The target is a cold-shock domain (CSD) protein from Pedobacter.

Target sequence: MRKGIVILIDPVSDKGYIVDENEQDIPFFISSLTGGVEVGDRVTFEIKLSKSGLTAVSIAVYVEQPAKDQSLLPSPLSIYISKESPE

Starting nanobody sequence: QVQLVQSGGGLVQAGGSLRLSCAASVRGSRILLMGWYRQAPGKQRELVADILDSGFAFYADSGKGRFTISRDNAKNTVYLQMNRLKPEDTAVYYCHAIDLWRGTSDAWGQGTQVTVSS

Here is the predicted structure of the unmutated complex.
Amino acid sequence: MRKGIVILIDPVSDKGYIVDENEQDIPFFISSLTGGVEVGDRVTFEIKLSKSGLTAVSIAVYVEQPAKDQSLLPSPLSIYISKESPE
Amino acid sequence: QVQLVQSGGGLVQAGGSLRLSCAASVRGSRILLMGWYRQAPGKQRELVADILDSGFAFYADSGKGRFTISRDNAKNTVYLQMNRLKPEDTAVYYCHAIDLWRGTSDAWGQGTQVTVSS
Repeated sequence: MRKGIVILIDPVSDKGYIVDENEQDIPFFISSLTGGVEVGDRVTFEIKLSKSGLTAVSIAVYVEQPAKDQSLLPSPLSIYISKESPE
Repeated sequence: QVQLVQSGGGLVQAGGSLRLSCAASVRGSRILLMGWYRQAPGKQRELVADILDSGFAFYADSGKGRFTISRDNAKNTVYLQMNRLKPEDTAVYYCHAIDLWRGTSDAWGQGTQVTVSS
């Protein structure tokens, strides 16, 4: 079980990114989420090796003592993912 | 508003190579994610590759092993090196960027045609 913060959710690519406790970027697929996840959420997750490389799976939001790292994150309420992709 | 200007593309024979470039028009902006999508006639647009400002690259299966994405953060420019091109790589290629600095969520380039002949 790993911990991290969601830094990006991009529906255009069906992907997001988590920065883990070691400042490693880890992609996840939005389609693999079982619940609501927003940019700024603190999450637990597992690592899975796929054809695309290491990805985060079993992502769950948790509420814990916030030792927030705000250097790289927008506001937790600033959820932006484009739905206006050119077709 | 970020504007993306693409260059590169064109006609090439199978087995050949092309390099696409896409530059963002703003100075000093931090563009979190830049990437490349493609759309062949009659098909949905699909991701080819994207790259975070950290340099972490993600590749879709279609070009993995043949395509390399890179970026120059000082120039806000992303590149796609495409090697060993196949006729099925024929598509319009679009640059995409997500910029969180100015409240703008994303931007798209104008598109460039890549045609791979057998």

The site centres on strands bearing the target's L8, Y17, P27 and F29, interspersed with charged D10, K15 and D25. Target V12 sits in a nearby helix, and K51 and S52 in a loop. Numbering runs sequentially along each chain, without an antibody scheme.

All structures and binding outcomes here are computed, not measured. Each variant makes its swaps in the incumbent, the best binder so far.

Problem: Could you tell me whether L33→E/L52→I tends to improve or spoil predicted binding?

Solution: It tends to spoil it badly. In the incumbent, CDR1's L33 rests on target L8, and CDR2's L52 on target Y17 and D25. The variant has no reliable pose. A charge beside greasy L8 is plausibly costly, though either swap could be responsible.

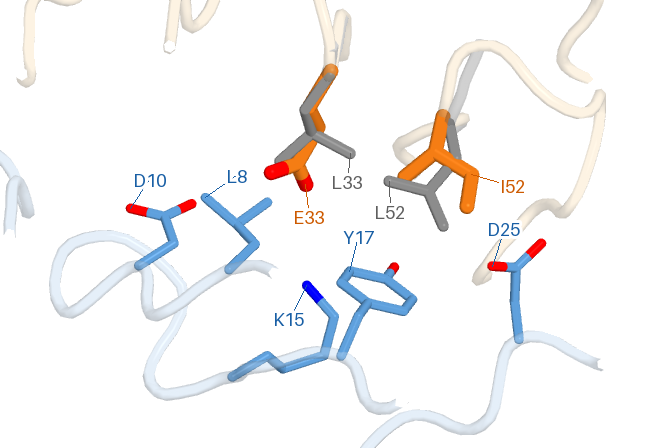
L33→E/L52→I is overlaid on the earlier pose, with old side chains gray, new ones orange, and target residues including L8, Y17 and D25 blue. Only one of the repeated predictions is pictured each time, with dashes for its possible hydrogen bonds; only those that persist from model to model count as bonds in the text.

Problem: Is it correct that D50→H outperforms the incumbent in predicted binding?

Solution: Incorrect; it falls far short. CDR2's D50 forms a salt bridge with target K15 and a hydrogen bond with Y17, despite lying near the like-charged target D10. Histidine cannot supply that salt bridge, which may explain why no convincing complex emerges.

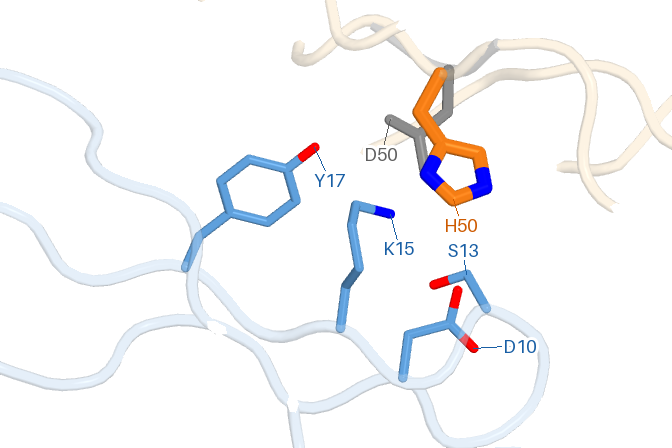
D50→H is overlaid on the earlier pose near target D10, K15 and Y17.

Problem: Say whether F58→L hurts or helps modelled binding.

Solution: It hurts greatly. CDR2's F58 nestles against target K15, P27, F29 and S52, whereas the variant cannot be placed confidently. Leucine is also hydrophobic, so the ring's breadth and shape probably matter.

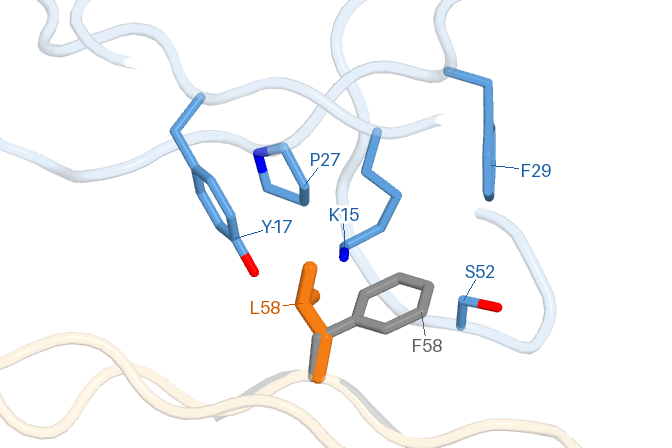
F58→L is overlaid on the earlier pose near target K15, P27, F29 and S52.

Problem: Does F56→N/I98→L strengthen the binder's predicted hold?

Solution: No, it becomes much weaker, with no dependable pose. CDR2's F56 covers target Y17, D25 and P27, while CDR3's I98 meets target L8 and D10. Asparagine gives up an aromatic face and leucine moves a branch point, but their costs cannot be separated.

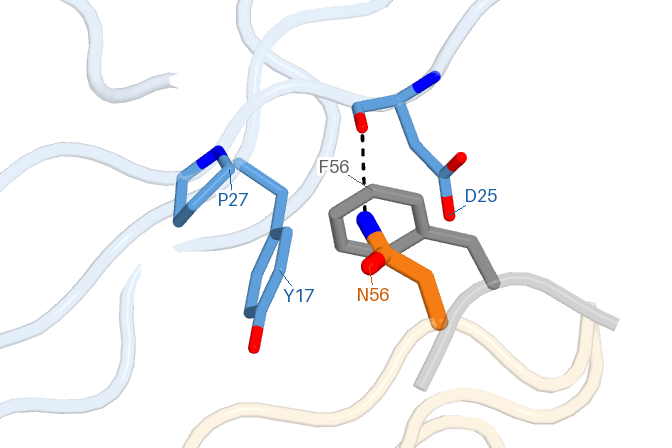
F56→N appears beside target Y17, D25 and P27.

Problem: Would you expect R30→G/F58→W to improve or spoil binding?

Solution: It is predicted to spoil it. CDR1's R30 has no lasting target contact, while F58 fills the patch around target P27 and F29. The variant's placement is uncertain. Tryptophan may crowd that patch, or glycine may loosen CDR1.

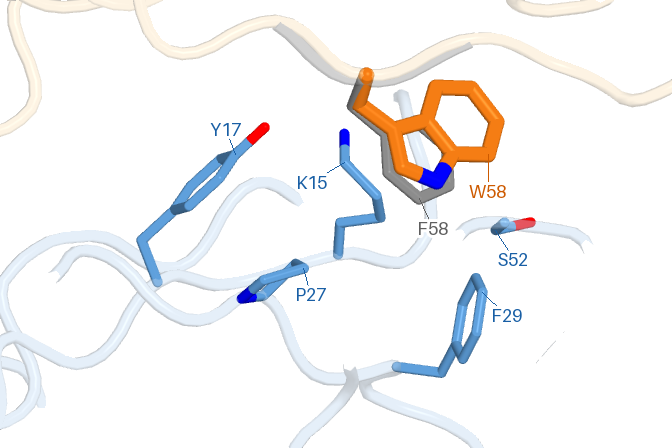
F58→W is overlaid on the earlier pose near target P27 and F29.

Problem: Is it fair to say that F56→L beats the incumbent in computed binding?

Solution: No; it does far worse and finds no clear pose. This swap isolates position 56, suggesting that a branched aliphatic chain cannot replace the flat ring lying against target Y17, D25 and P27.

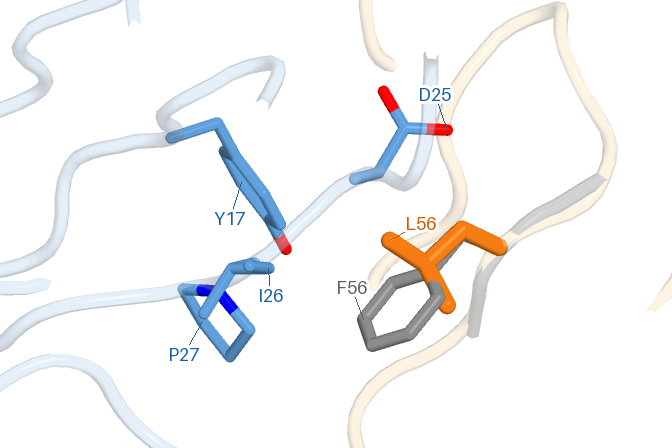
F56→L is overlaid on the earlier pose near target Y17, D25 and P27.

Problem: Say whether L33→I/D106→F helps or hurts predicted binding.

Solution: It hurts severely. Binder L33 leans on target L8, and CDR3's D106 only grazes target V12. Isoleucine branches closer to the backbone and phenylalanine trades charge for bulk, but without a trustworthy pose the cause stays open.

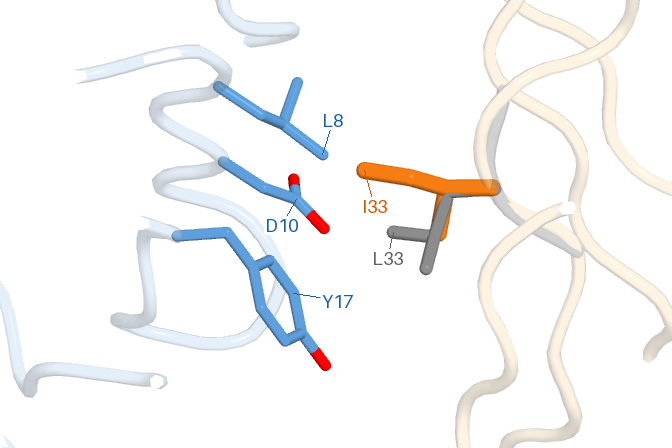
L33→I is overlaid on the earlier pose near target L8, D10 and Y17.

Problem: Does D50→R tighten the modelled grip?

Solution: No, it weakens sharply, leaving no settled pose. Arginine could in principle pair with target D10, but it replaces the salt bridge to target K15 with likely repulsion and crowding.

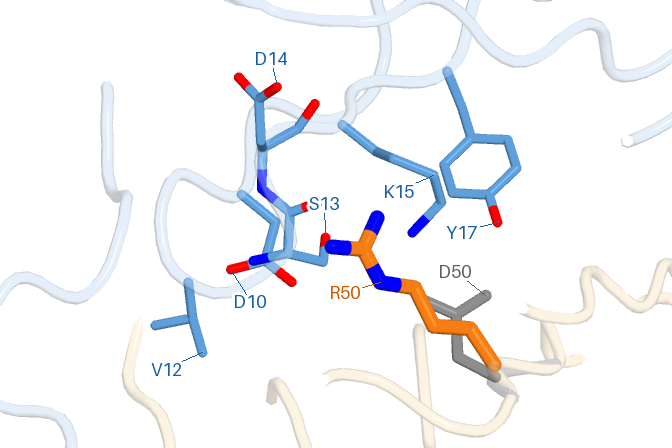
D50→R is overlaid on the earlier pose near target D10, K15 and Y17.

Problem: Could you say whether F58→W/Y59→W improves or spoils computed binding?

Solution: It spoils it badly, and the binder has no assured placement. In CDR2, Y59 merely brushes target S52, while F58 is well seated against target P27 and F29. Crowding at 58 would fit both tryptophan variants, although neither tests that swap alone.

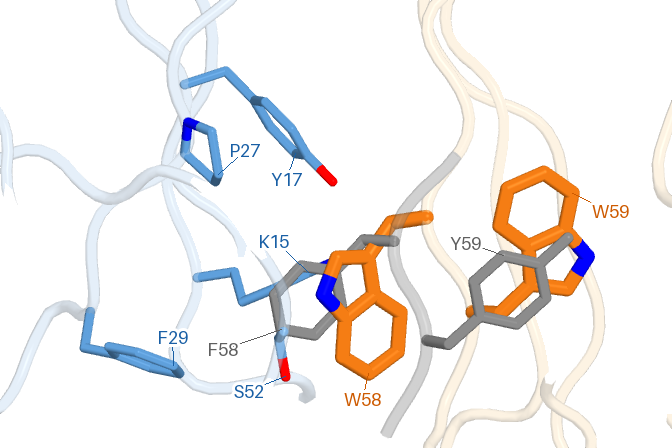
F58→W/Y59→W appears beside target P27, F29 and S52.

Problem: Is it correct that L100→T outperforms the incumbent in predicted binding?

Solution: Correct; it does better and becomes the incumbent. CDR3's L100 has no stable target contact, and the smaller, polar threonine only skims target L77. So light a touch does not explain the gain.

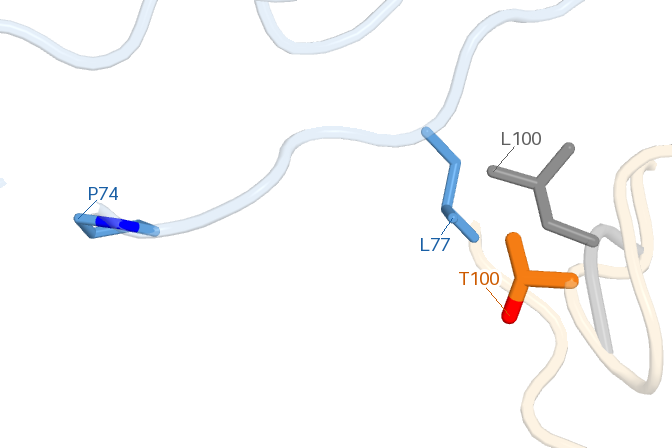
L100→T appears beside target P74 and L77.

Problem: Say whether H96→F/T100→Y hurts or helps modelled binding.

Solution: It hurts greatly. In CDR3, H96 sits against target V12 and T100 lies at the edge of target L77. Both swaps add aromatic bulk that the loop may not accommodate, but there is no credible pose to confirm this.

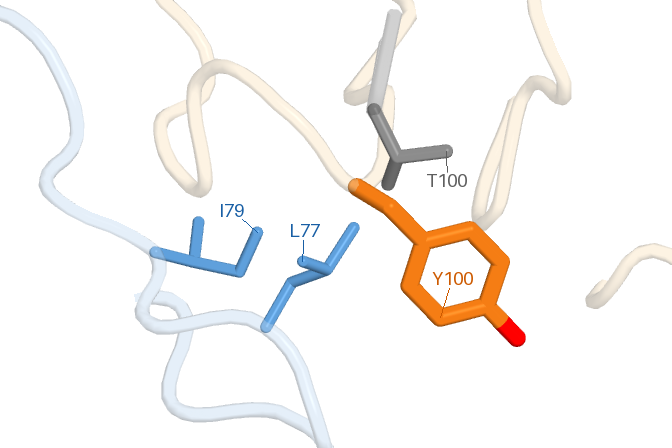
T100→Y is overlaid on the earlier pose near target L77 and I79.

Problem: Does L32→P/F58→V strengthen the predicted hold?

Solution: No, it gets far weaker, with no reliable docking. CDR1's L32 contacts target L8 in the incumbent, and proline restricts the backbone. Valine removes the ring facing target P27 and F29, a loss that echoes F58→L, though this pair cannot apportion blame.

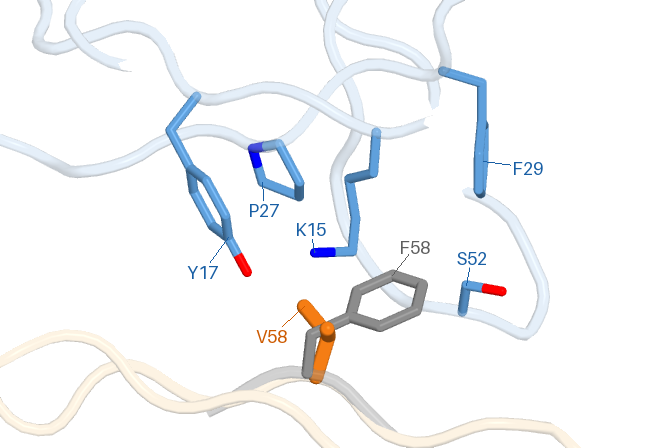
F58→V is overlaid on the earlier pose near target K15, P27 and F29.

Problem: Please tell me whether D50→Y/D106→L tends to improve or spoil predicted binding.

Solution: It tends to spoil it severely, leaving the pose unresolved. Binder D106 only brushes target S82 in this incumbent. Tyrosine at 50 removes the charge partner of target K15, a plausible cost, although leucine may contribute too.

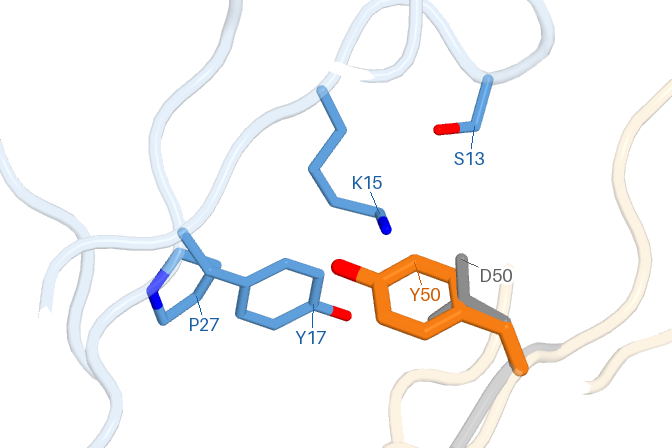
D50→Y is overlaid on the earlier pose near target K15 and Y17.

Problem: Is it true that D50→E/I98→P surpasses the incumbent in computed binding?

Solution: No; it trails far behind. Binder E50 keeps the salt bridge to target K15 and the hydrogen bond to Y17, and presses against both. However, where I98 reaches target L8, D10 and I81, proline meets only D10. The pose shifts, and framework W108 leaves target P86. Keeping the charge is evidently not enough here; lost hydrophobic contact, the longer acid or both may be at fault.

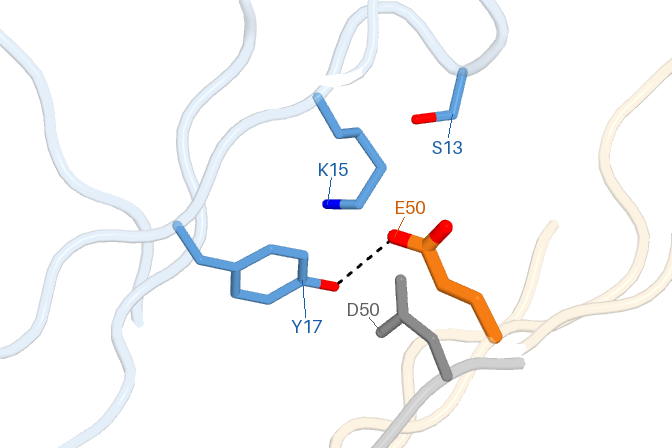
D50→E appears beside target S13, K15 and Y17.

Problem: Say whether T100→I/T104→V helps or hurts expected binding.

Solution: It hurts a great deal, and no firm pose remains. Binder T100 barely reaches target L77, but T104, also in CDR3, hydrogen-bonds to the backbone of target S78 and rests on I79. Both swaps remove a hydroxyl, so this stretch may prefer polar side chains.

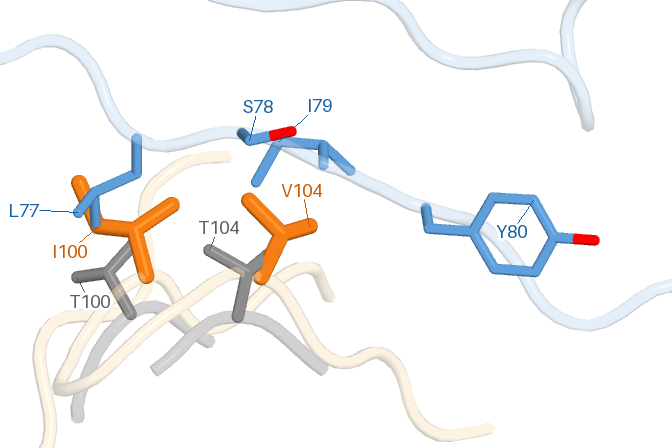
T100→I/T104→V is overlaid on the earlier pose near target L77, S78 and I79.

Problem: Does L52→D firm up the modelled hold?

Solution: No, it becomes much weaker. Aspartate still touches target Y17 and adds a hydrogen bond to it, but loses leucine's contact with target D25, perhaps through charge repulsion. The pose shifts: binder L32 and L33 leave target L8, L32 moves onto target Y17 and D25, and framework L47 replaces Y37 against target V12. The new hydrogen bond seems poor compensation for the disturbed packing.

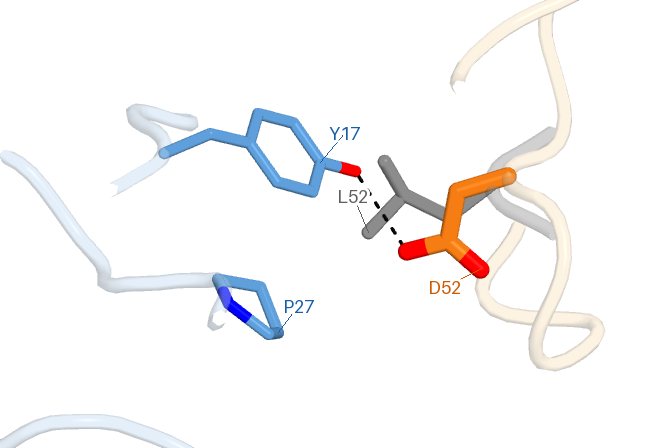
L52→D appears near target Y17 and P27, with the old binder overlaid on the new pose.

Problem: Would you expect L32→P/H96→R to improve or spoil binding?

Solution: It is predicted to improve it, and both swaps join T100 in the incumbent. Binder R96 keeps histidine's contact with target V12 and adds a salt bridge to target D10, while P32 gives up leucine's contact with target L8. As the pose shifts, CDR3's W101 gains target I7 and framework W108 loses target P86. Arginine plausibly suits this spot because its long stem can pack while its tip pairs with an acid, but neither swap is tested alone.

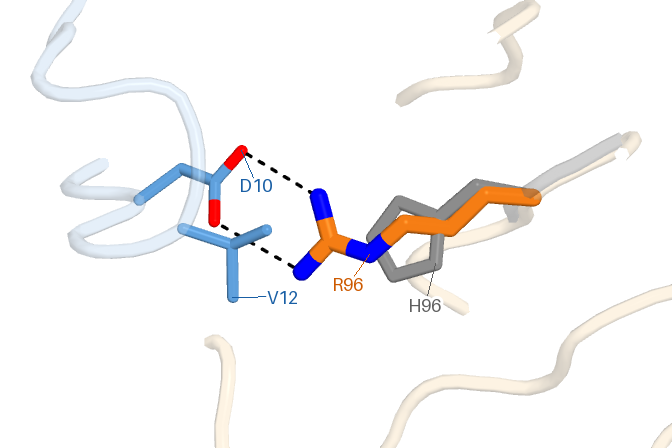
H96→R appears near target D10 and V12, with the old binder overlaid on the new pose.

Problem: Is it correct that R96→H/I98→S outperforms the incumbent in predicted binding?

Solution: Incorrect; it does far worse. Histidine still meets target V12 but loses the salt bridge to D10. Serine exchanges isoleucine's packing against target L8 and D10 for a hydrogen bond to D10. Elsewhere, binder L33 gains target D10, T100 hydrogen-bonds to the backbone of target I9, and W101 leaves target I7. The new contacts apparently cannot repay the combined loss of charge pairing and hydrophobic cover.

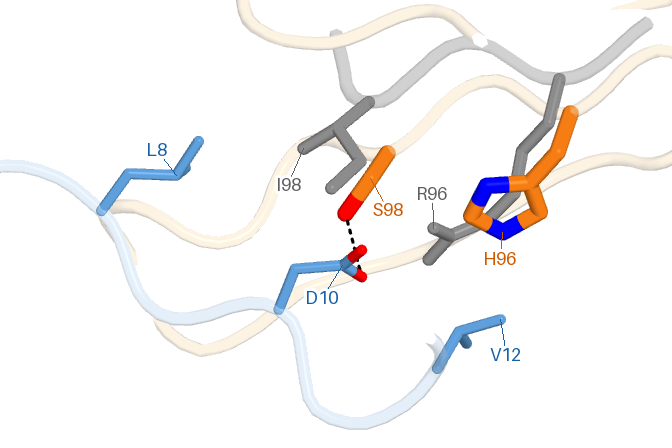
R96→H/I98→S appears beside target L8, D10 and V12.

Problem: Say whether F56→Y hurts or helps computed binding.

Solution: It hurts. Tyrosine lies against target Y17, D25 and P27 as phenylalanine does, but binder F58 loses target S52. The added hydroxyl may be awkward to bury or may nudge CDR2; the contacts do not settle which.

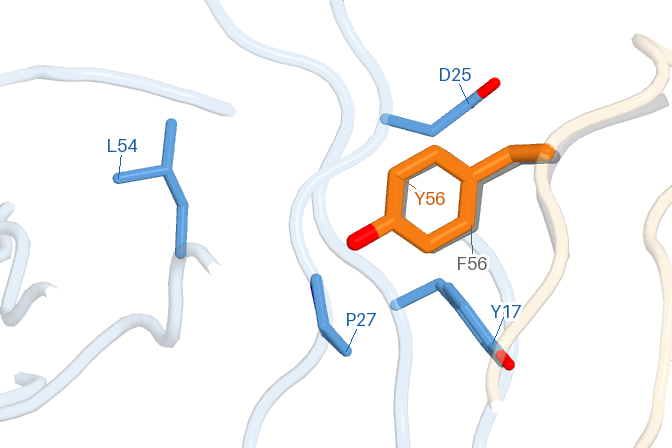
F56→Y appears beside target Y17, D25 and P27.

The best design overall carries L32→P/H96→R/L100→T. It is predicted to bind far better than the start, with moderate confidence in its modelled interface.

Final sequence: QVQLVQSGGGLVQAGGSLRLSCAASVRGSRIPLMGWYRQAPGKQRELVADILDSGFAFYADSGKGRFTISRDNAKNTVYLQMNRLKPEDTAVYYCRAIDTWRGTSDAWGQGTQVTVSS

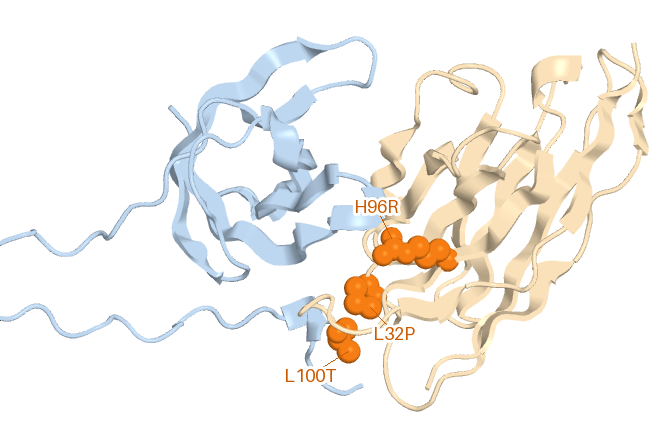
The final complex shows the target in pale blue and the binder in pale orange, with the side chains from L32→P/H96→R/L100→T as orange spheres.

The predictions favor a binder that covers this target's strands with closely fitted hydrophobic side chains. In CDR2, that means leucine at 52 and phenylalanine at 56 over target Y17 and D25, and phenylalanine at 58 against target P27 and F29. Binder L33, I98 and W101 cover target L8, while framework Y37 and W108 flank target V12.

They also favor matched charges: aspartate at binder 50 for target K15 and Y17 and, in the company of P32, arginine at 96 for target D10. Small, polar threonine is preferred at 100. Binder S54 bonds to target D25, and D61 and K64 to target K51, though no variant tests these positions.

The changes to avoid, by these predictions, are replacing the short acid at 50, putting an acid at 52, and shrinking or enlarging the rings at 56 and 58. Variants that alter L33 or I98 also fare poorly, although always alongside another swap. Even chemically similar replacements deserve caution, because this site appears to select for shape as well as chemistry.